User: Which surface of the MGS-like domain of Brucella melitensis carbamoyl phosphate synthase large chain does this nanobody cover?

Target: VELPREGTVFVSVRDEDKERVLGPVRKLASIGFKVMATGGTQKFLEANGVESTKINKVIEGRPHVEDAIRNRQIHLVFNTTDSASAVSDSKSIRRATLMQKLPYYTTMAGAESAAEAIAALKAGSLEVRPLQDYFRS

Starting nanobody: EVQLVESGGRLVRTGGSLRLSCAASGSTYLLGIMGWFRQAPGKEREVVALIINYVGRTWHADFVKGRFTISRDNAKNTVYLQMNSLKPEDTAVYYCAALSFALKKIYWGQGTQVTVSS

Expert: It covers a largely helical surface, including target residues Arg26 to Gly32 and Ala119 to Phe135, plus a loop at Val50 and Glu51. Numbering is sequential along each chain, with no antibody scheme. Every structure here is predicted, and every outcome is computed from those structures rather than measured.

User: Where does the I106M variant land relative to the starting design?

Expert: Below it, in the predictions. Ile106 in the binder's CDR3 rests against target Phe135, while the methionine variant cannot be placed reliably. A stiffer, branched side chain may support that ring better.

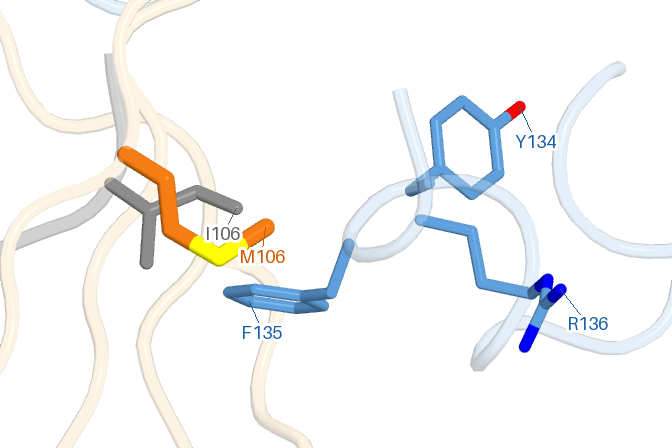
I106M is shown with the old side chain in gray, the new one in orange, and target Tyr134, Phe135 and Arg136 in blue. Only one of the repeated predictions is pictured each time, with dashes for its possible hydrogen bonds; the description keeps to bonds found in a majority of the models.

User: Does the A97F variant lose affinity for the target?

Expert: Yes, the predicted loss is large. Ala97 in CDR3 also touches target Phe135, and phenylalanine leaves the complex uncertain. Several binder side chains already surround that target ring, so there is probably room for only a small residue.

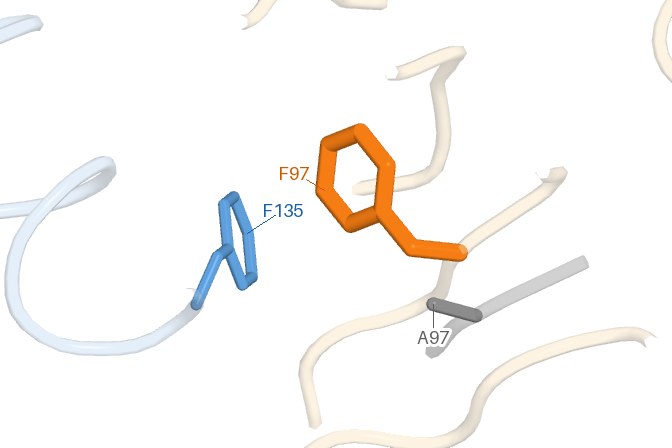
A97F is shown beside target Phe135.

User: If F101L is introduced, what happens to binding?

Expert: Predicted binding decreases. Phe101 in CDR3 lies against target Ile31, Lys122, Leu126 and Tyr134. The leucine variant has no dependable placement, perhaps because a smaller side chain cannot span those residues as the ring does.

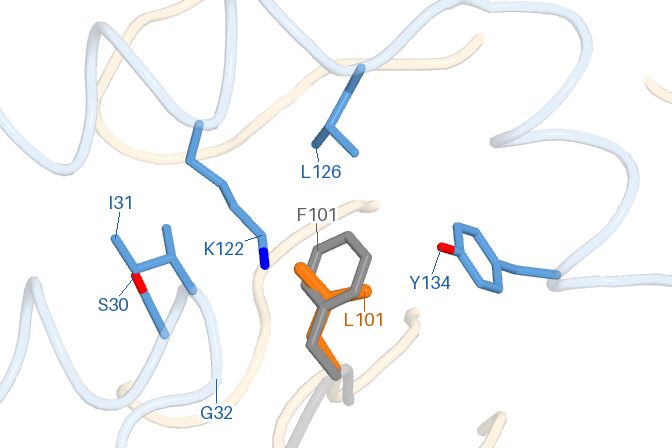
F101L is shown with target Ile31, Lys122, Leu126 and Tyr134.

User: What's the effect of L30R on binding?

Expert: Negative, as modelled. Binder Leu30 in CDR1 only grazes target Ala29 and Ser30. Arginine adds length and positive charge, and the binder's position becomes uncertain, but such light contacts do not explain the loss.

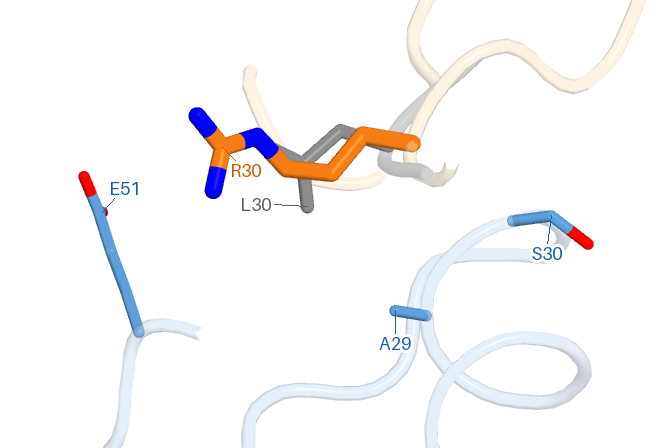
L30R appears near target Ala29, Ser30 and Glu51.

User: Where does the V55F variant land relative to the best design so far?

Expert: Far below it, by prediction. Val55 in CDR2 sits against target Ala119 and Ala123, and no convincing complex emerges with phenylalanine. Those alanines probably let the helix come too close to accommodate a ring here.

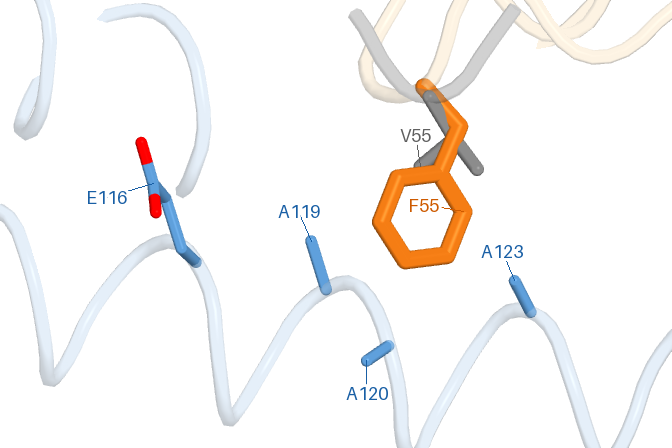
V55F is shown with target Glu116, Ala119, Ala120 and Ala123.

User: Does the A97D variant lose affinity?

Expert: Yes, it is predicted to lose a great deal. A carboxylate replaces the methyl group touching target Phe135, and the binder has no reliable placement. Burying a charge is costly, and together with A97F this suggests a site that needs something both small and nonpolar.

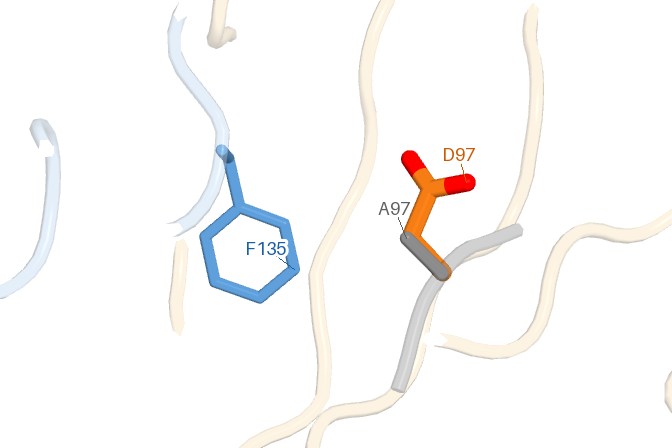
A97D appears next to target Phe135.

User: What happens to binding with Y29F?

Expert: It is expected to decrease. Binder Tyr29 in CDR1 contacts target Arg26, Ala29 and Val50, and hydrogen bonds to the backbone of target Glu51. Its own backbone bonds to that of target Ser30. The variant's contacts are uncertain, but phenylalanine lacks the hydroxyl for the Glu51 bond, a likely reason for the drop.

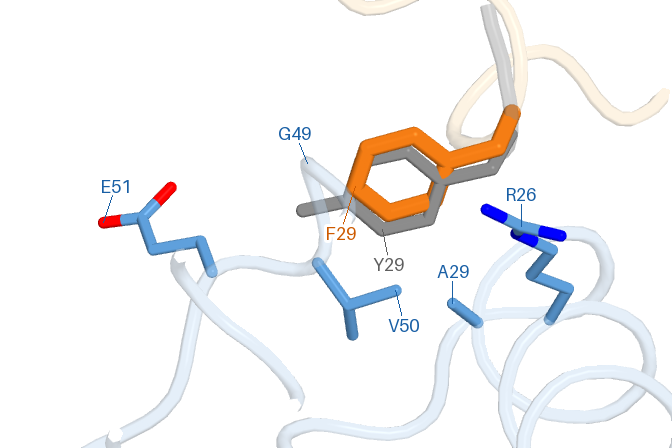
Y29F is shown with target Arg26, Ala29, Val50 and Glu51.

User: What's the effect of I52L?

Expert: Negative, by prediction, so the starting design remains the best so far. Ile52 in CDR2 meets target Leu126 and Leu131, whereas the leucine variant settles into no trustworthy arrangement. Size and hydrophobicity hardly change, so the position of the branch may matter.

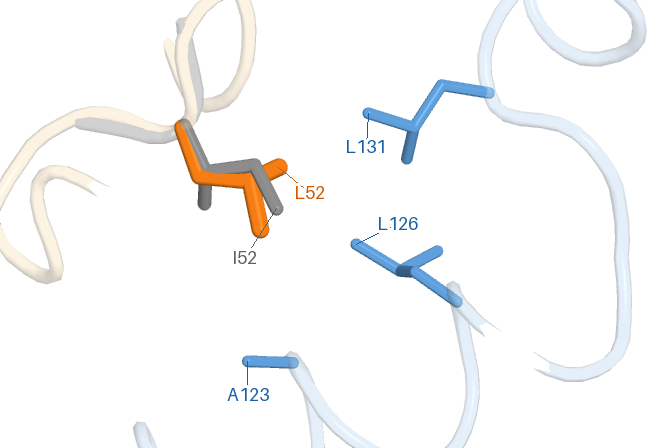
I52L appears with target Ala123, Leu126 and Leu131.

User: Where does the A102L variant land against that design?

Expert: Far above it in the predictions, and the edit is carried forward. Ala102 in CDR3 contacts only target Gly32. Leucine keeps that contact and reaches target Lys34 on the adjoining strand. It plausibly buries more surface, since glycine leaves room and lysine has a long nonpolar stem.

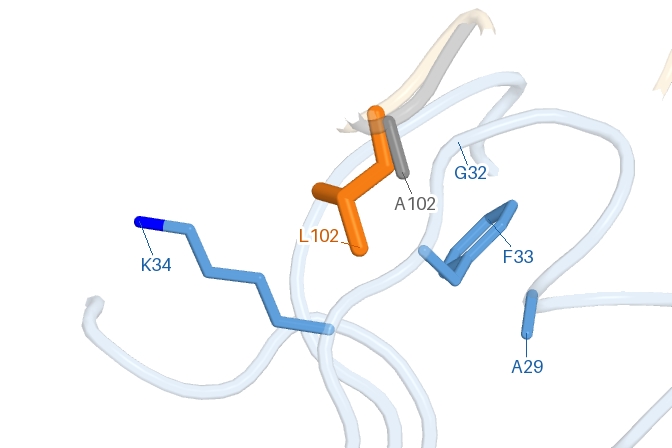
A102L is shown with target Ala29, Gly32, Phe33 and Lys34.

User: Does adding R57V cost affinity?

Expert: Yes, predicted affinity falls sharply. Arg57 in CDR2 lies against target Glu127 and forms a salt bridge with it. The valine variant cannot be positioned with confidence, probably because it offers neither the reach nor the charge for that pairing.

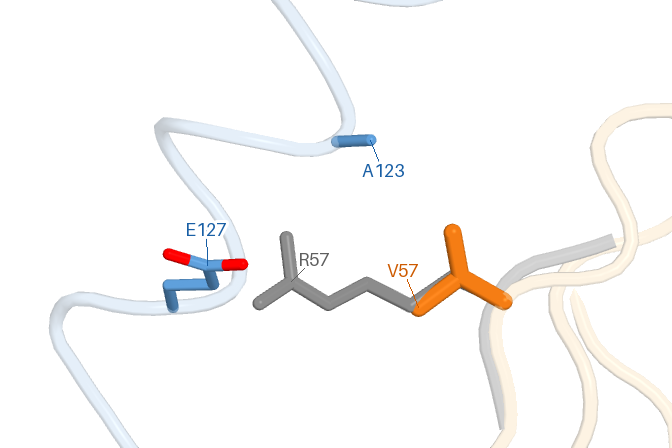
R57V is laid onto the earlier design's pose, with target Ala123 and Glu127.

User: If Y54F goes in, what happens to binding?

Expert: Predicted binding increases, so Y54F joins A102L in the best design so far. Tyr54 in CDR2 contacts target Lys27 and Ser30. Phenylalanine keeps Ser30 and trades Lys27 for target Ile31, Ala119, Lys122 and Ala123, although binder Ile52 loses a contact with Ala123. Without its hydroxyl, the ring seems able to settle into a more hydrophobic spot between the helices.

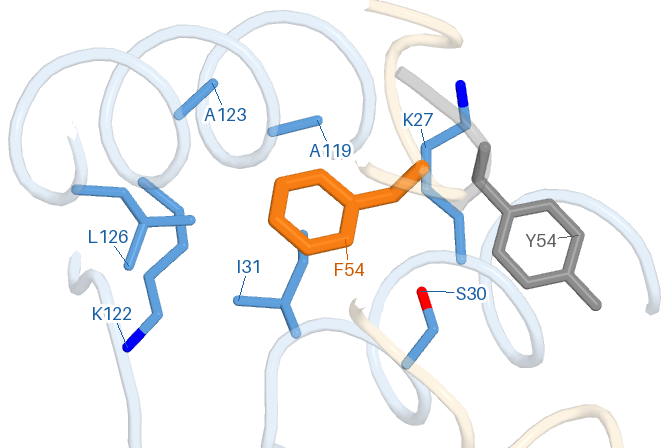
Y54F is shown among target Lys27, Ser30, Ile31, Ala119, Lys122 and Ala123.

User: What's the effect of W59S?

Expert: Neutral, as computed, and the edit is not kept. Trp59 in CDR2 contacts target Gln132 in the starting design, but in the best design so far it only brushes target Leu131 and Gln132. Serine still skims Leu131, so the large ring appears to contribute little.

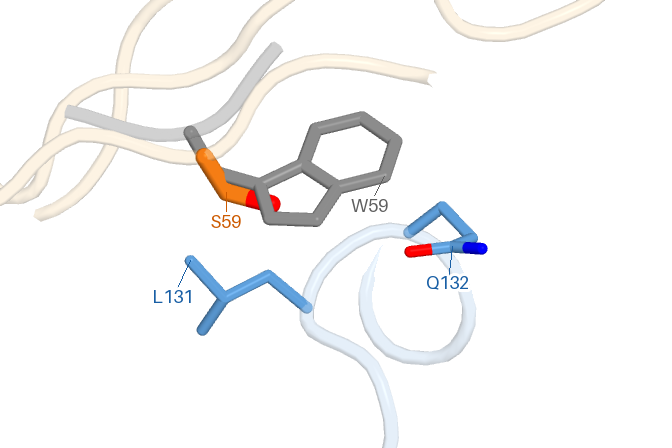
W59S appears beside target Leu131 and Gln132.

User: Where does the F54V variant land relative to the best design so far?

Expert: Far below it, as modelled. Valine keeps target Ile31 and Ala119 and picks up Lys27, but gives up Ser30, Lys122 and Ala123. It is probably too small to fill the space the ring occupies.

Other contacts shift too. Binder Tyr29 loses its backbone bond to target Ser30, binder Leu102 loses a contact with target Phe33, and binder Ile52 swaps target Leu131 for Ala123. Binder Arg57 gains a hydrogen bond to the Ala123 backbone and binder Trp59 meets target Val128, apparently without making up the difference.

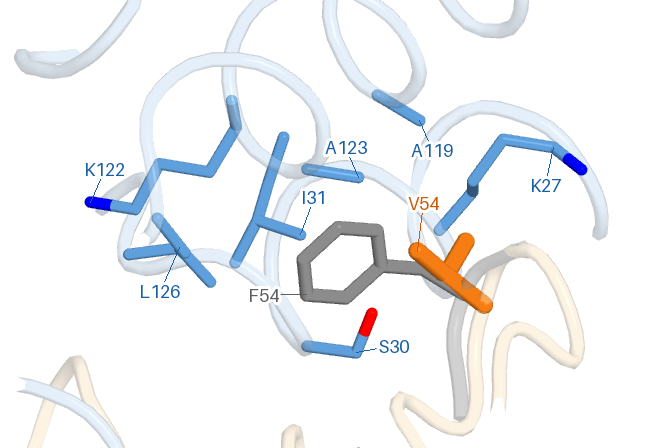
F54V is shown among target Lys27, Ser30, Ile31, Ala119, Lys122 and Ala123.

User: Does the A98E variant lose affinity?

Expert: Yes, a large loss is predicted. Ala98 in CDR3 makes only faint contact with target Phe135, and glutamate leaves the complex unresolved. That contact alone does not explain the drop, though a longer, charged side chain might disturb the base of the loop.

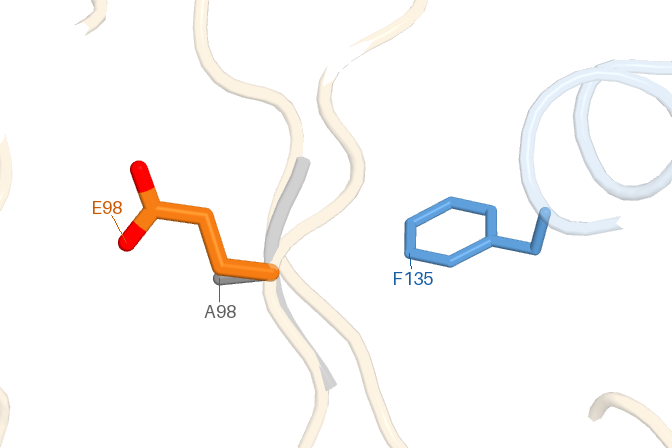
A98E is laid onto the earlier design's pose, with target Phe135.

User: What happens to binding if L31A is introduced?

Expert: Modelled binding decreases. Binder Leu31 in CDR1 only grazes target Ser30, as does alanine. Nearby, binder Leu30 gains contact with target Ala29, while binder Tyr29 loses its backbone bond to target Ser30. Leu31 may therefore help indirectly, by holding the loop in shape.

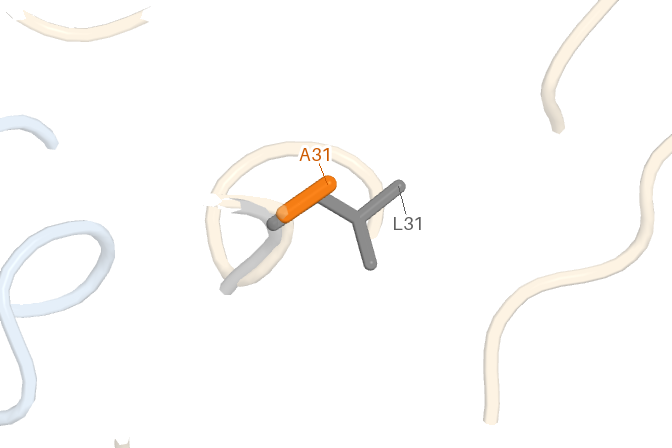
L31A is shown with no target residue close enough to be drawn.

User: And the effect of L102V?

Expert: Negative, in the predictions, so leucine stays. In the best design so far, binder Leu102 covers target Gly32, Phe33 and Lys34. The shorter valine keeps the first two but misses Lys34, as alanine does, which supports the idea that reach matters here.

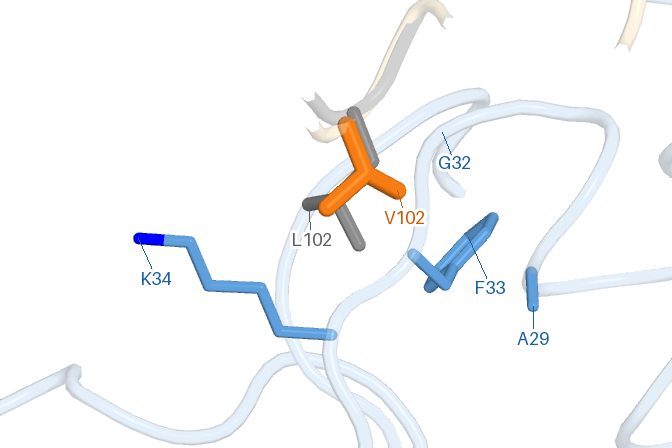
L102V appears with target Ala29, Gly32, Phe33 and Lys34.

User: Which design is best overall?

Expert: The one carrying A102L and Y54F. It is predicted to bind far better than the starting design, and its interface is modelled with confidence.

Its sequence is: EVQLVESGGRLVRTGGSLRLSCAASGSTYLLGIMGWFRQAPGKEREVVALIINFVGRTWHADFVKGRFTISRDNAKNTVYLQMNSLKPEDTAVYYCAALSFLLKKIYWGQGTQVTVSS

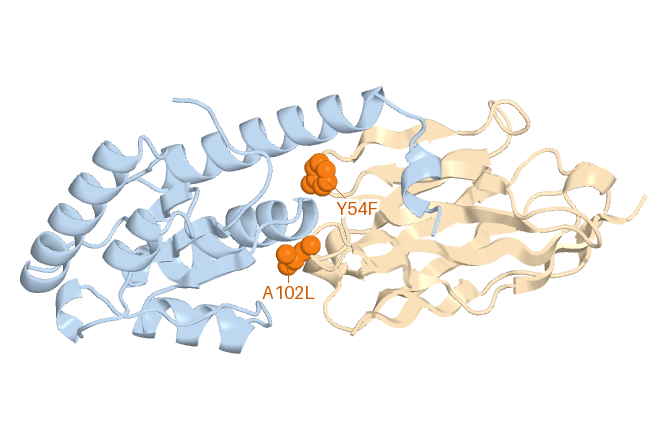
The whole final complex is shown with the target in pale blue, the binder in pale orange, and the side chains changed by Y54F and A102L as orange spheres.

User: What does this target want from a binder?

Expert: The predictions favor closely fitted nonpolar side chains. Target Phe135 is surrounded by binder Ile33, Phe37, Leu50, Ala97, Leu99 and Ile106, with position 97 best kept small and uncharged. Along the helices, the binder does best with phenylalanine at 54 and 101, isoleucine at 52 and a compact valine at 55. At 102, leucine has the length to reach target Lys34.

They also favor two polar anchors: the hydroxyl of binder Tyr29 for the backbone of target Glu51, and binder Arg57 for target Glu127. Binder position 59 tolerates serine. In the binder, they argue against bulky rings at 55 or 97, acidic residues at 97 or 98, and smaller side chains at 54, 101 or 102. Even lightly contacting residues call for care, since replacing binder Leu30, Leu31 or Ala98 lowers predicted binding in the variants tried.